# Antibody Fv designs against a VbhA domain protein

The target is the antitoxin VbhA domain-containing protein from Corynebacterium.

Target sequence: MKLKVRRFTNAELRARQRDLRAKLTESLGVALPSDDVLKELAWSGGFTYEQRDIYDELRRVESLLGER

Starting Fv, numbered sequentially along each chain: VH: QITLKESGPTLVKPTQTLTLTCTFSGFGPSSEYSLDSWIRQPPGKALEWLASIFGEVIKSYNPSLKSRLTVTKDTSKNQVVLTMTNMDPVDTATYYCARVERRSFAYWGQGTLVTVSS VL: DIQMTQSPSSLSTSVGDRVTITCRASQDIRKYLAWYQQKPGKAPKLLIYDATNLQSGVASRFSGSGSGTDFTFTISSLQPEDVATYFCQQNLTNQRTFGQGTKLEIK

Predicted starting complex, target first:
Amino acid sequence: MKLKVRRFTNAELRARQRDLRAKLTESLGVALPSDDVLKELAWSGGFTYEQRDIYDELRRVESLLGER
Amino acid sequence: QITLKESGPTLVKPTQTLTLTCTFSGFGPSSEYSLDSWIRQPPGKALEWLASIFGEVIKSYNPSLKSRLTVTKDTSKNQVVLTMTNMDPVDTATYYCARVERRSFAYWGQGTLVTVSS
Amino acid sequence: DIQMTQSPSSLSTSVGDRVTITCRASQDIRKYLAWYQQKPGKAPKLLIYDATNLQSGVASRFSGSGSGTDFTFTISSLQPEDVATYFCQQNLTNQRTFGQGTKLEIK
């Protein structure tokens, strides 16, 4: 039995990224704006509680992928 | 410095639709990248957030009033418009527009009193 | 939604006194609380953002503290021009809610 790996592969992280972006798009009700616009929206406090949770996880996943 | 000014009718009759416009002027960030909001205050009562719009498309509404509210923004004119349907005397209030900075309402218009009566 | 409860609802005190107003949130709002001053016939003015940070141009006698659910607003030495109503407001989410206000008067 292999020890369960706590880290995601890049392929798993990309799949998670796509899922989170789709969830955020659905929750916002509009096409997802650019990353810079999303950061401004987050900074201004324009998200619902659930949208902020989705966005924070998306940022974490993108950090693990080395994206900025 | 950014200034905000509310404009629209000050007297409406019950059942009518209220339309208010907020115009931004002065030096500051583009309204394409700002969160702009409408807040009201009945005489002697607490402030109540009504609606917000980020850029032209990302909107949010007070859930208790959502069916009556529409907010739009024209970033080329630096204008934010609130529409509130089926007005009632309990909606008598001073209506403010505001711009968010660092999550808080840093800039406010002077407010406009809207009276709803027969 | 998140309810904000202020205490006291009104306060009458003397010039030079220390004034303390409290605000309680119905759930954890971390640091995402603002304090506003409103004088009769005027729009609110932002004094404190993120619970503790003084807004630019605001006098240093105003301060805020707290996090989570319990917050305090303080005027270290009351001045005549501080007669106003003070409101707390949470901005954890886009559905911003305000306290009912504290009316401050001078004896």
């Amino acid at each position: 039995m292999k020890l369960k790996v706590r880290r995601f592969t890049n392929a798993e992280l990309r799949a998670r990224q796509r899922d989170l972006r789709a969830k955020l798009t659905e929750s916002l009700g509009v096409a997802l704006p650019s990353d810079d616009v999303l950061k401004e929206l987050a900074w201004s406090g324009g998200f619902t509680y659930e949208q902020r949770d989705i966005y924070d996880e998306l940022r974490r996943v993108e950090s693990l992928l080395g994206e900025r | 410095q950014i200034t905000l000014k509310e404009s629209g009718p000050t007297l409406v009759k019950p059942t009518q639709t209220l339309t208010l416009t907020c115009t931004f002027s002065g030096f500051g960030p583009s309204s394409e990248y700002s969160l702009d909001s409408w807040i009201r205050q009945p005489p002697g009562k607490a402030l109540e957030w009504l609606a917000s719009i980020f850029g032209e498309v990302i909107k949010s509404y007070n859930p208790s009033l959502k069916s009556r509210l529409t907010v739009t923004k024209d970033t080329s004119k630096n204008q934010v418009v609130l529409t509130m349907t089926n007005m009632d005397p309990v909606d008598t209030a001073t209506y403010y527009c505001a711009r968010v900075e660092r999550r808080s309402f840093a800039y406010w218009g002077q407010g406009t009193l809207v009276t709803v009566s027969s | 939604d998140i309810q904000m409860t202020q205490s006291p609802s009104s306060l009458s005190t003397s010039v030079g006194d220390r004034v303390t107003i409290t605000c309680r949130a119905s759930q954890d709002i971390r640091k995402y609380l603002a304090w506003y001053q409103q004088k009769p016939g005027k729009a609110p003015k932002l004094l404190i953002y993120d619970a503790t940070n003084l807004q630019s141009g605001v006098a240093s006698r105003f301060s805020g503290s707290g996090s989570g659910t319990d917050f305090t607003f303080t005027i270290s030495s009351l001045q005549p021009e501080d007669v106003a109503t003070y409101f707390c407001q949470q901005n954890l989410t886009n559905q911003r809610t305000f306290g009912q206000g504290t009316k401050l008067e001078i004896k």

Every structure and binding effect described here is predicted by computation rather than measured.

## The VH loops

Does mutating VH Arg103 to Asp give stronger binding than the starting design has? No, predicted binding weakens sharply. In CDR-H3, the arginine hydrogen-bonds to the backbone of target Ala42 and lies against Ser44 and Gly45. An acid might seem to suit the nearby target Arg52, but the design has no reliable bound structure, perhaps because aspartate cannot replace those contacts.

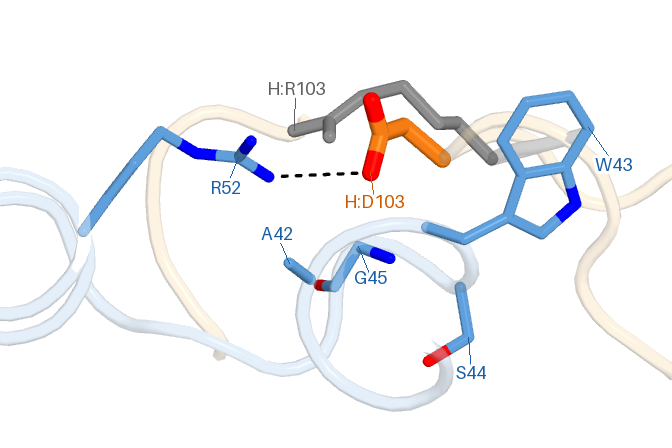
VH Arg103 to Asp, with the old side chain gray, the new one orange, and target Ala42, Trp43, Ser44, Gly45 and Arg52 blue. Only one of the repeated predictions is pictured each time, with dashes for its possible hydrogen bonds; the text follows the consensus of the predictions, so the two can differ.

With VH Phe54 changed to Tyr, is binding tightened or loosened? Greatly loosened, by the look of the prediction. This CDR-H2 ring rests on target Val37, Glu40 and Leu41. Tyrosine yields no trustworthy placement of the Fv, suggesting that this largely nonpolar helical patch has little room for a hydroxyl.

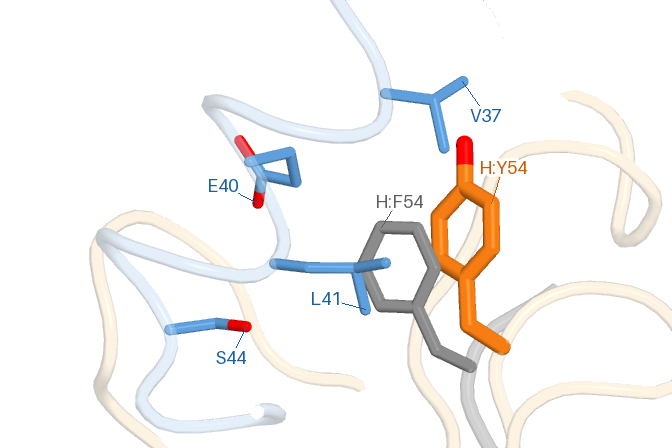
VH Phe54 to Tyr, beside target Val37, Glu40 and Leu41.

Does VH Val57 to Asn make the association less stable? No, the modelled association becomes more stable, and this design becomes the current lead. Valine sits against target Val30, whereas asparagine only grazes it. The reduced contact does not explain the gain.

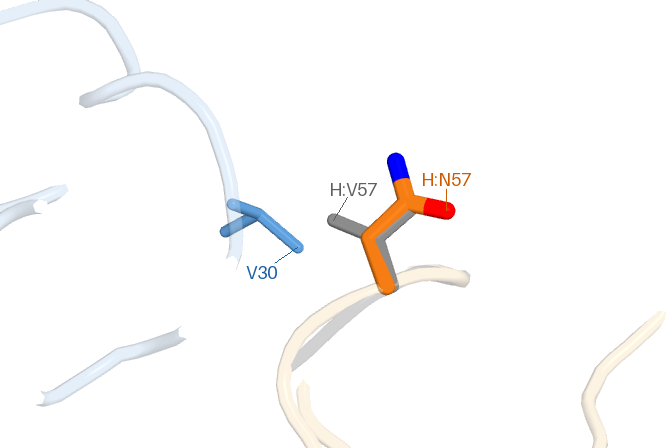
VH Val57 to Asn, beside target Val30.

## CDR-L3 and CDR-H2

What happens to affinity when VL Asn94 is mutated to Tyr? Predicted affinity falls. Asparagine lies along target Gly46, Phe47 and Thr48, and its backbone hydrogen-bonds to those of Gly45 and Phe47. Tyrosine still touches Phe47 and Thr48 but loses both bonds, possibly because its bulk holds the backbones apart.

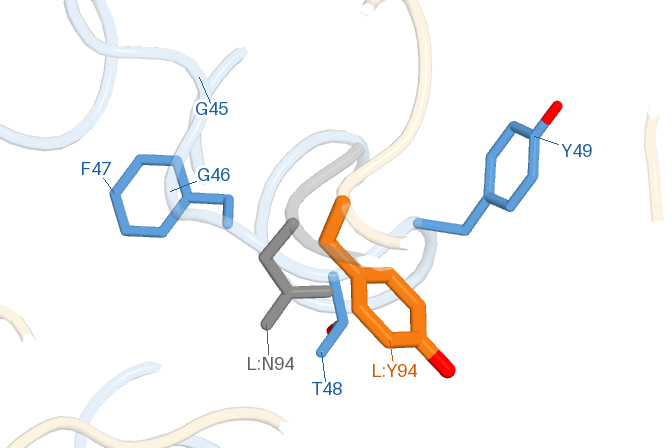
VL Asn94 to Tyr, along target Gly45 through Tyr49.

Does VH Asn57 to Pro undermine what the current lead does well? Yes, it is predicted to bind less well. Proline turns a glancing touch on target Val30 into fuller contact, but its rigid ring may distort CDR-H2.

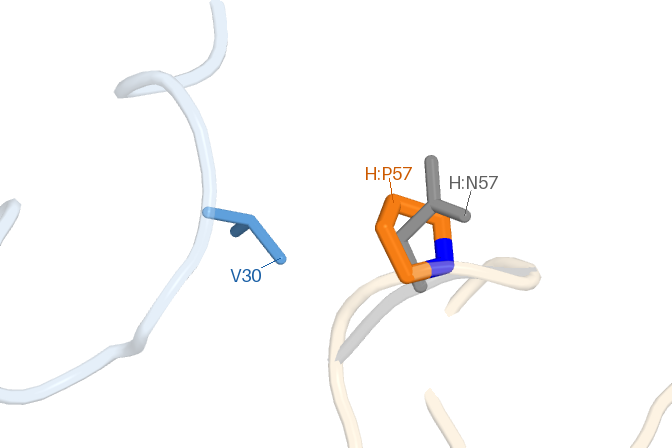
VH Asn57 to Pro, beside target Val30.

Does VH Ile58 to Leu bring stronger binding than that of the current lead? No, computed binding weakens. Isoleucine rests on target Leu41, while leucine meets target Leu28 and Val30 instead. The two isomers are similarly hydrophobic, so shape and the contact with Leu41 probably make the difference.

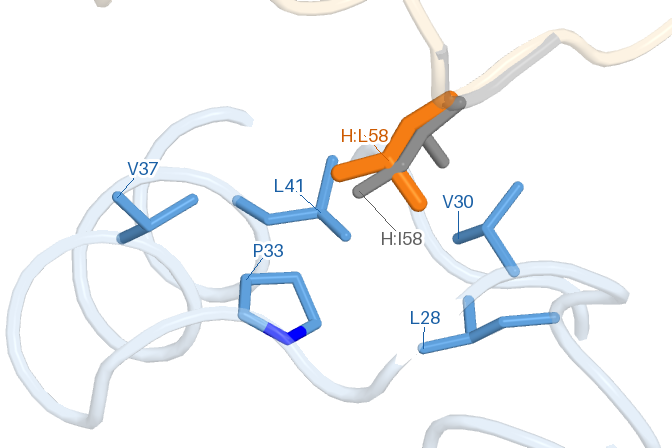
VH Ile58 to Leu, among target Leu28, Val30 and Leu41.

## CDR-L1 and target Arg52

With VL Arg30 changed to Glu, is binding tightened or loosened? Tightened, according to the prediction, and Glu30 joins VH Asn57 in the current lead. The old side chain puts a positive charge near target Arg52. Glutamate forms a salt bridge with that residue, likely turning repulsion into attraction.

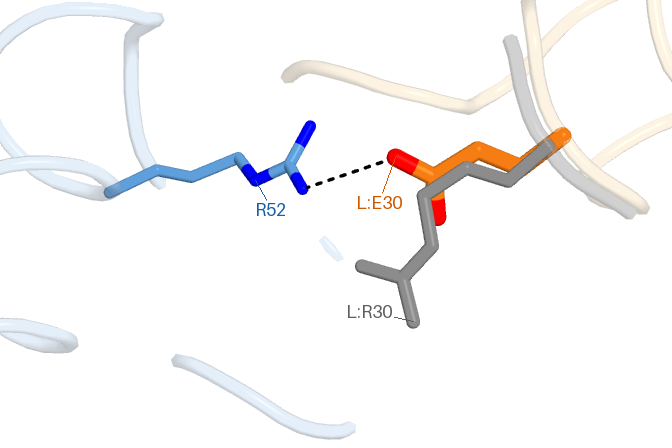
VL Arg30 to Glu, facing target Arg52.

## CDR-H1 and CDR-H2

Does VH Leu35 to Val make the association less stable? Yes, the modelled complex is far less stable. Both side chains touch target Ser44. Elsewhere, VL Arg96 loses its hydrogen bond to the target Gly45 backbone, while VL Asn94 gains one to target Gly46 and VH Ile58 reaches target Val30. The shorter side chain may let the interface settle less favorably.

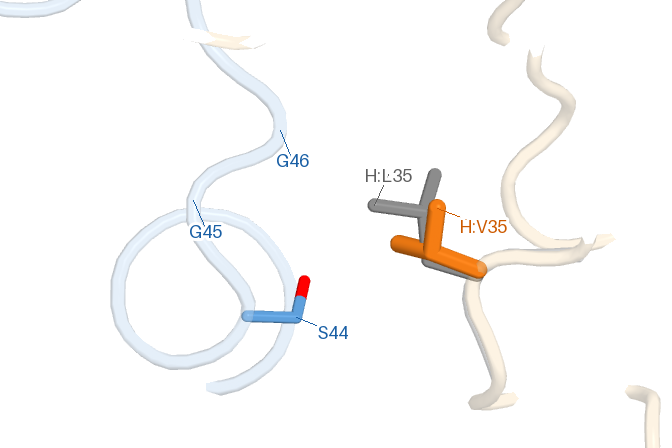
VH Leu35 to Val, near target Ser44, Gly45 and Gly46.

What happens to affinity when VH Phe54 is mutated to Ile? Predicted affinity falls steeply. Of target Val37, Glu40 and Leu41, isoleucine reaches only Leu41, and VH Leu35 and Val100 both lose contact with target Ser44. New contacts from VH Glu32, Tyr33 and Arg103 apparently cannot compensate. Together with the tyrosine result, this suggests a need for a broad, wholly nonpolar ring.

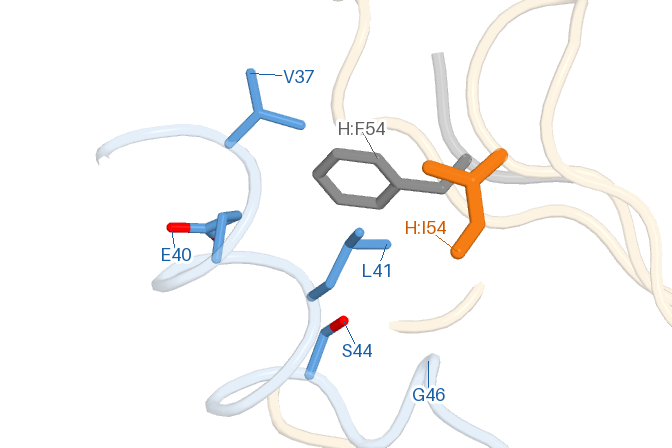
VH Phe54 to Ile, beside target Val37, Glu40, Leu41 and Ser44.

Does returning VH Asn57 to Val undermine the current lead? No, predicted binding keeps pace, and the lead retains asparagine. Both residues now only brush target Val30. Asparagine's earlier advantage may therefore depend on the rest of the design, which now includes VL Glu30.

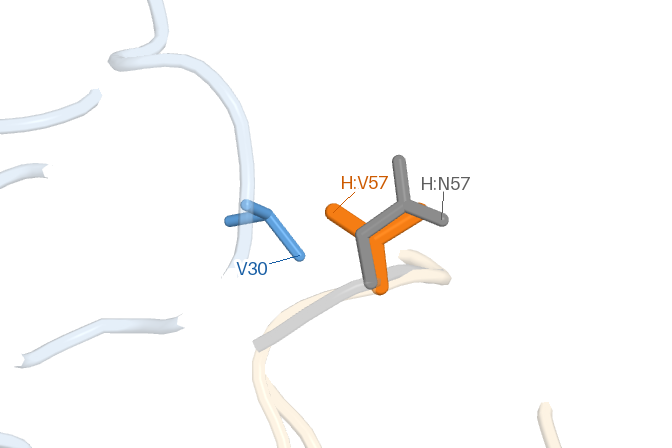
VH Asn57 to Val, beside target Val30.

## The CDR3 loops

Does VL Arg96 to Ala strengthen binding beyond that of the current lead? No, binding is expected to be much weaker. Arginine hydrogen-bonds to the backbone of target Ser44 and Gly45, whereas alanine has no side-chain donor and makes no lasting contact. A new bond from VL Asn94 to target Gly46 seems a poor substitute.

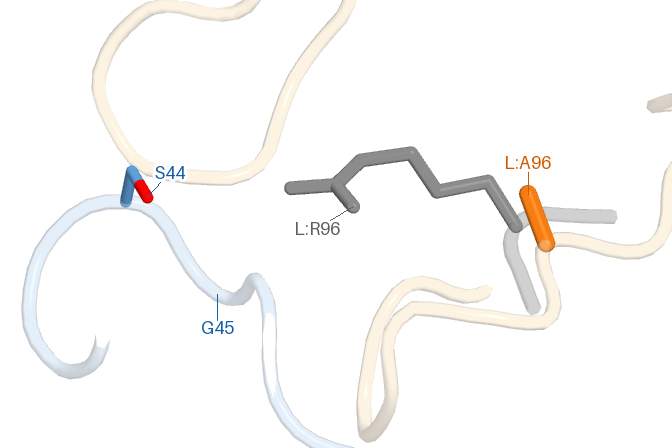
VL Arg96 to Ala, near target Ser44 and Gly45.

With VH Arg103 changed to Lys, is binding tightened or loosened? The prediction has it greatly loosened. Both residues lie against target Ser44 and Gly45. Lysine also avoids the close approach to target Arg52 and bonds to the target Ala42 backbone, which arginine does not do in the current lead. These contacts leave the loss unexplained, but positive charge alone seems insufficient here.

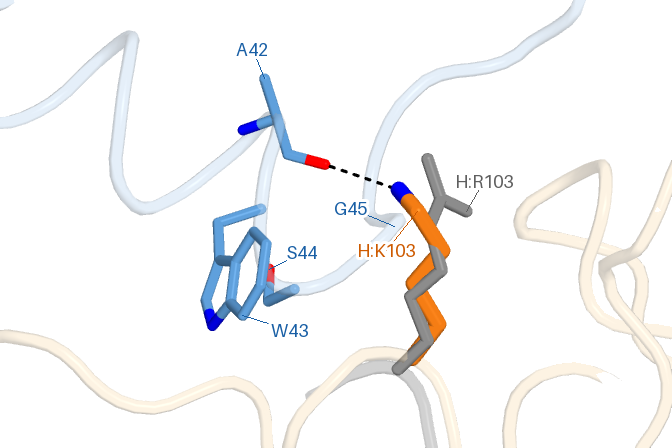
VH Arg103 to Lys, beside target Ala42 through Gly45.

Does VL Thr93 to Ile make the association less stable? No, computed stability rises, and the current lead takes on Ile93. Both residues contact target Tyr49, but the larger, nonpolar isoleucine may suit the aromatic ring better. VH Ile58 also gains a contact with target Pro33, which could contribute.

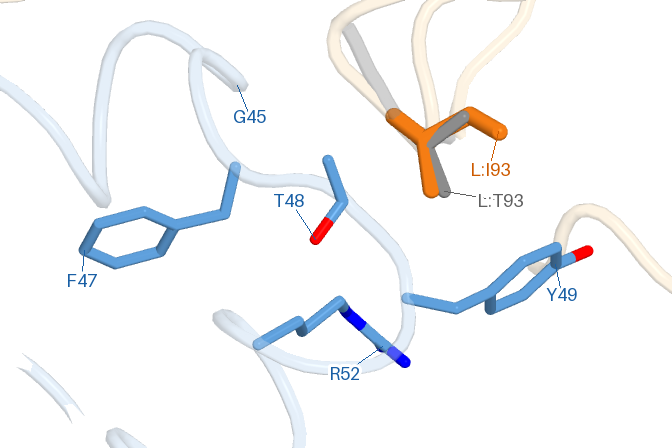
VL Thr93 to Ile, near target Phe47, Thr48, Tyr49 and Arg52.

What happens to affinity when VL Asn94 is mutated to Val? Predicted affinity rises, and Val94 is carried forward. Valine keeps both backbone hydrogen bonds to target Gly45 and Phe47, along with the contacts to Gly46, Phe47 and Thr48. Since the contacts are unchanged, they do not explain the gain. A compact, beta-branched residue may favor the backbone pairing that tyrosine loses.

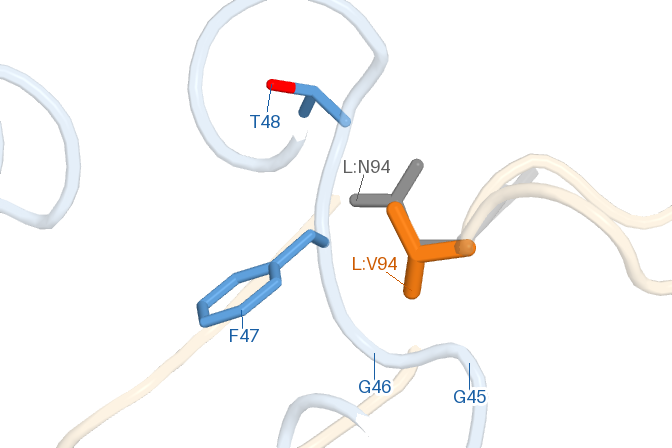
VL Asn94 to Val, along target Gly45 through Thr48.

Does VL Arg96 to Pro undermine what the current lead does well? Yes, predicted binding suffers badly. The hydrogen bonds to target Ser44 and Gly45 disappear, proline holds no persistent contact, and VL Leu92 comes away from target Arg52. As with alanine, the likely cause is the loss of a long hydrogen-bond donor.

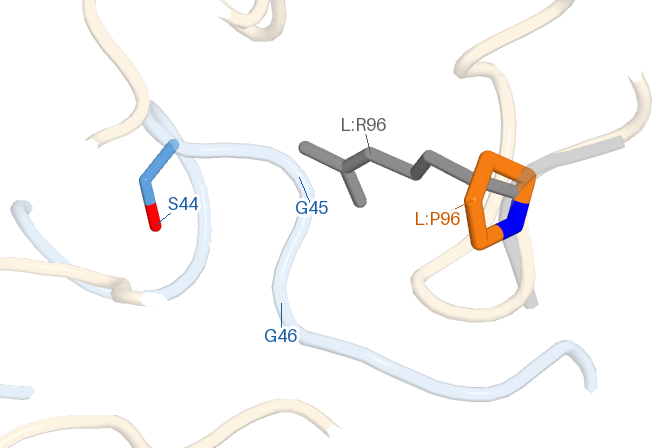
VL Arg96 to Pro, near target Ser44, Gly45 and Gly46.

## The whole interface

The best design of the series combines VH Val57 to Asn with VL Arg30 to Glu, Thr93 to Ile and Asn94 to Val. It is predicted to bind far better than the starting design, and its interface is modelled with confidence.

Final Fv: VH: QITLKESGPTLVKPTQTLTLTCTFSGFGPSSEYSLDSWIRQPPGKALEWLASIFGENIKSYNPSLKSRLTVTKDTSKNQVVLTMTNMDPVDTATYYCARVERRSFAYWGQGTLVTVSS VL: DIQMTQSPSSLSTSVGDRVTITCRASQDIEKYLAWYQQKPGKAPKLLIYDATNLQSGVASRFSGSGSGTDFTFTISSLQPEDVATYFCQQNLIVQRTFGQGTKLEIK

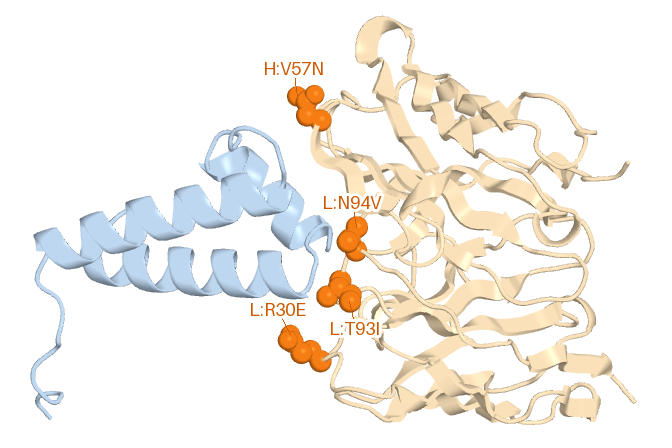
The final complex, with the target pale blue, the binder pale orange and the side chains that differ from the start as orange spheres.

The predictions favor a binder that holds the target around Ser44 and Gly45 with arginines at VL 96 and VH 103, supported by leucine at VH 35. On the helical patch around target Val37 and Leu41, they favor phenylalanine at VH 54 and isoleucine at VH 58. They also prefer an acid at VL 30 opposite target Arg52, a nonpolar isoleucine at VL 93 against target Tyr49, and a compact valine at VL 94 that preserves backbone pairing. VH 57 accepts asparagine or valine, with an edge for asparagine in only one comparison.

The predictions disfavor a positive charge at VL 30, a bulky ring at VL 94, proline at VH 57 and loss of the hydrogen-bond donor at VL 96. They also caution against seemingly conservative mutations at the main VH contacts: Leu35 to Val, Phe54 to Tyr and Arg103 to Lys are all very costly, and Ile58 to Leu brings a smaller loss.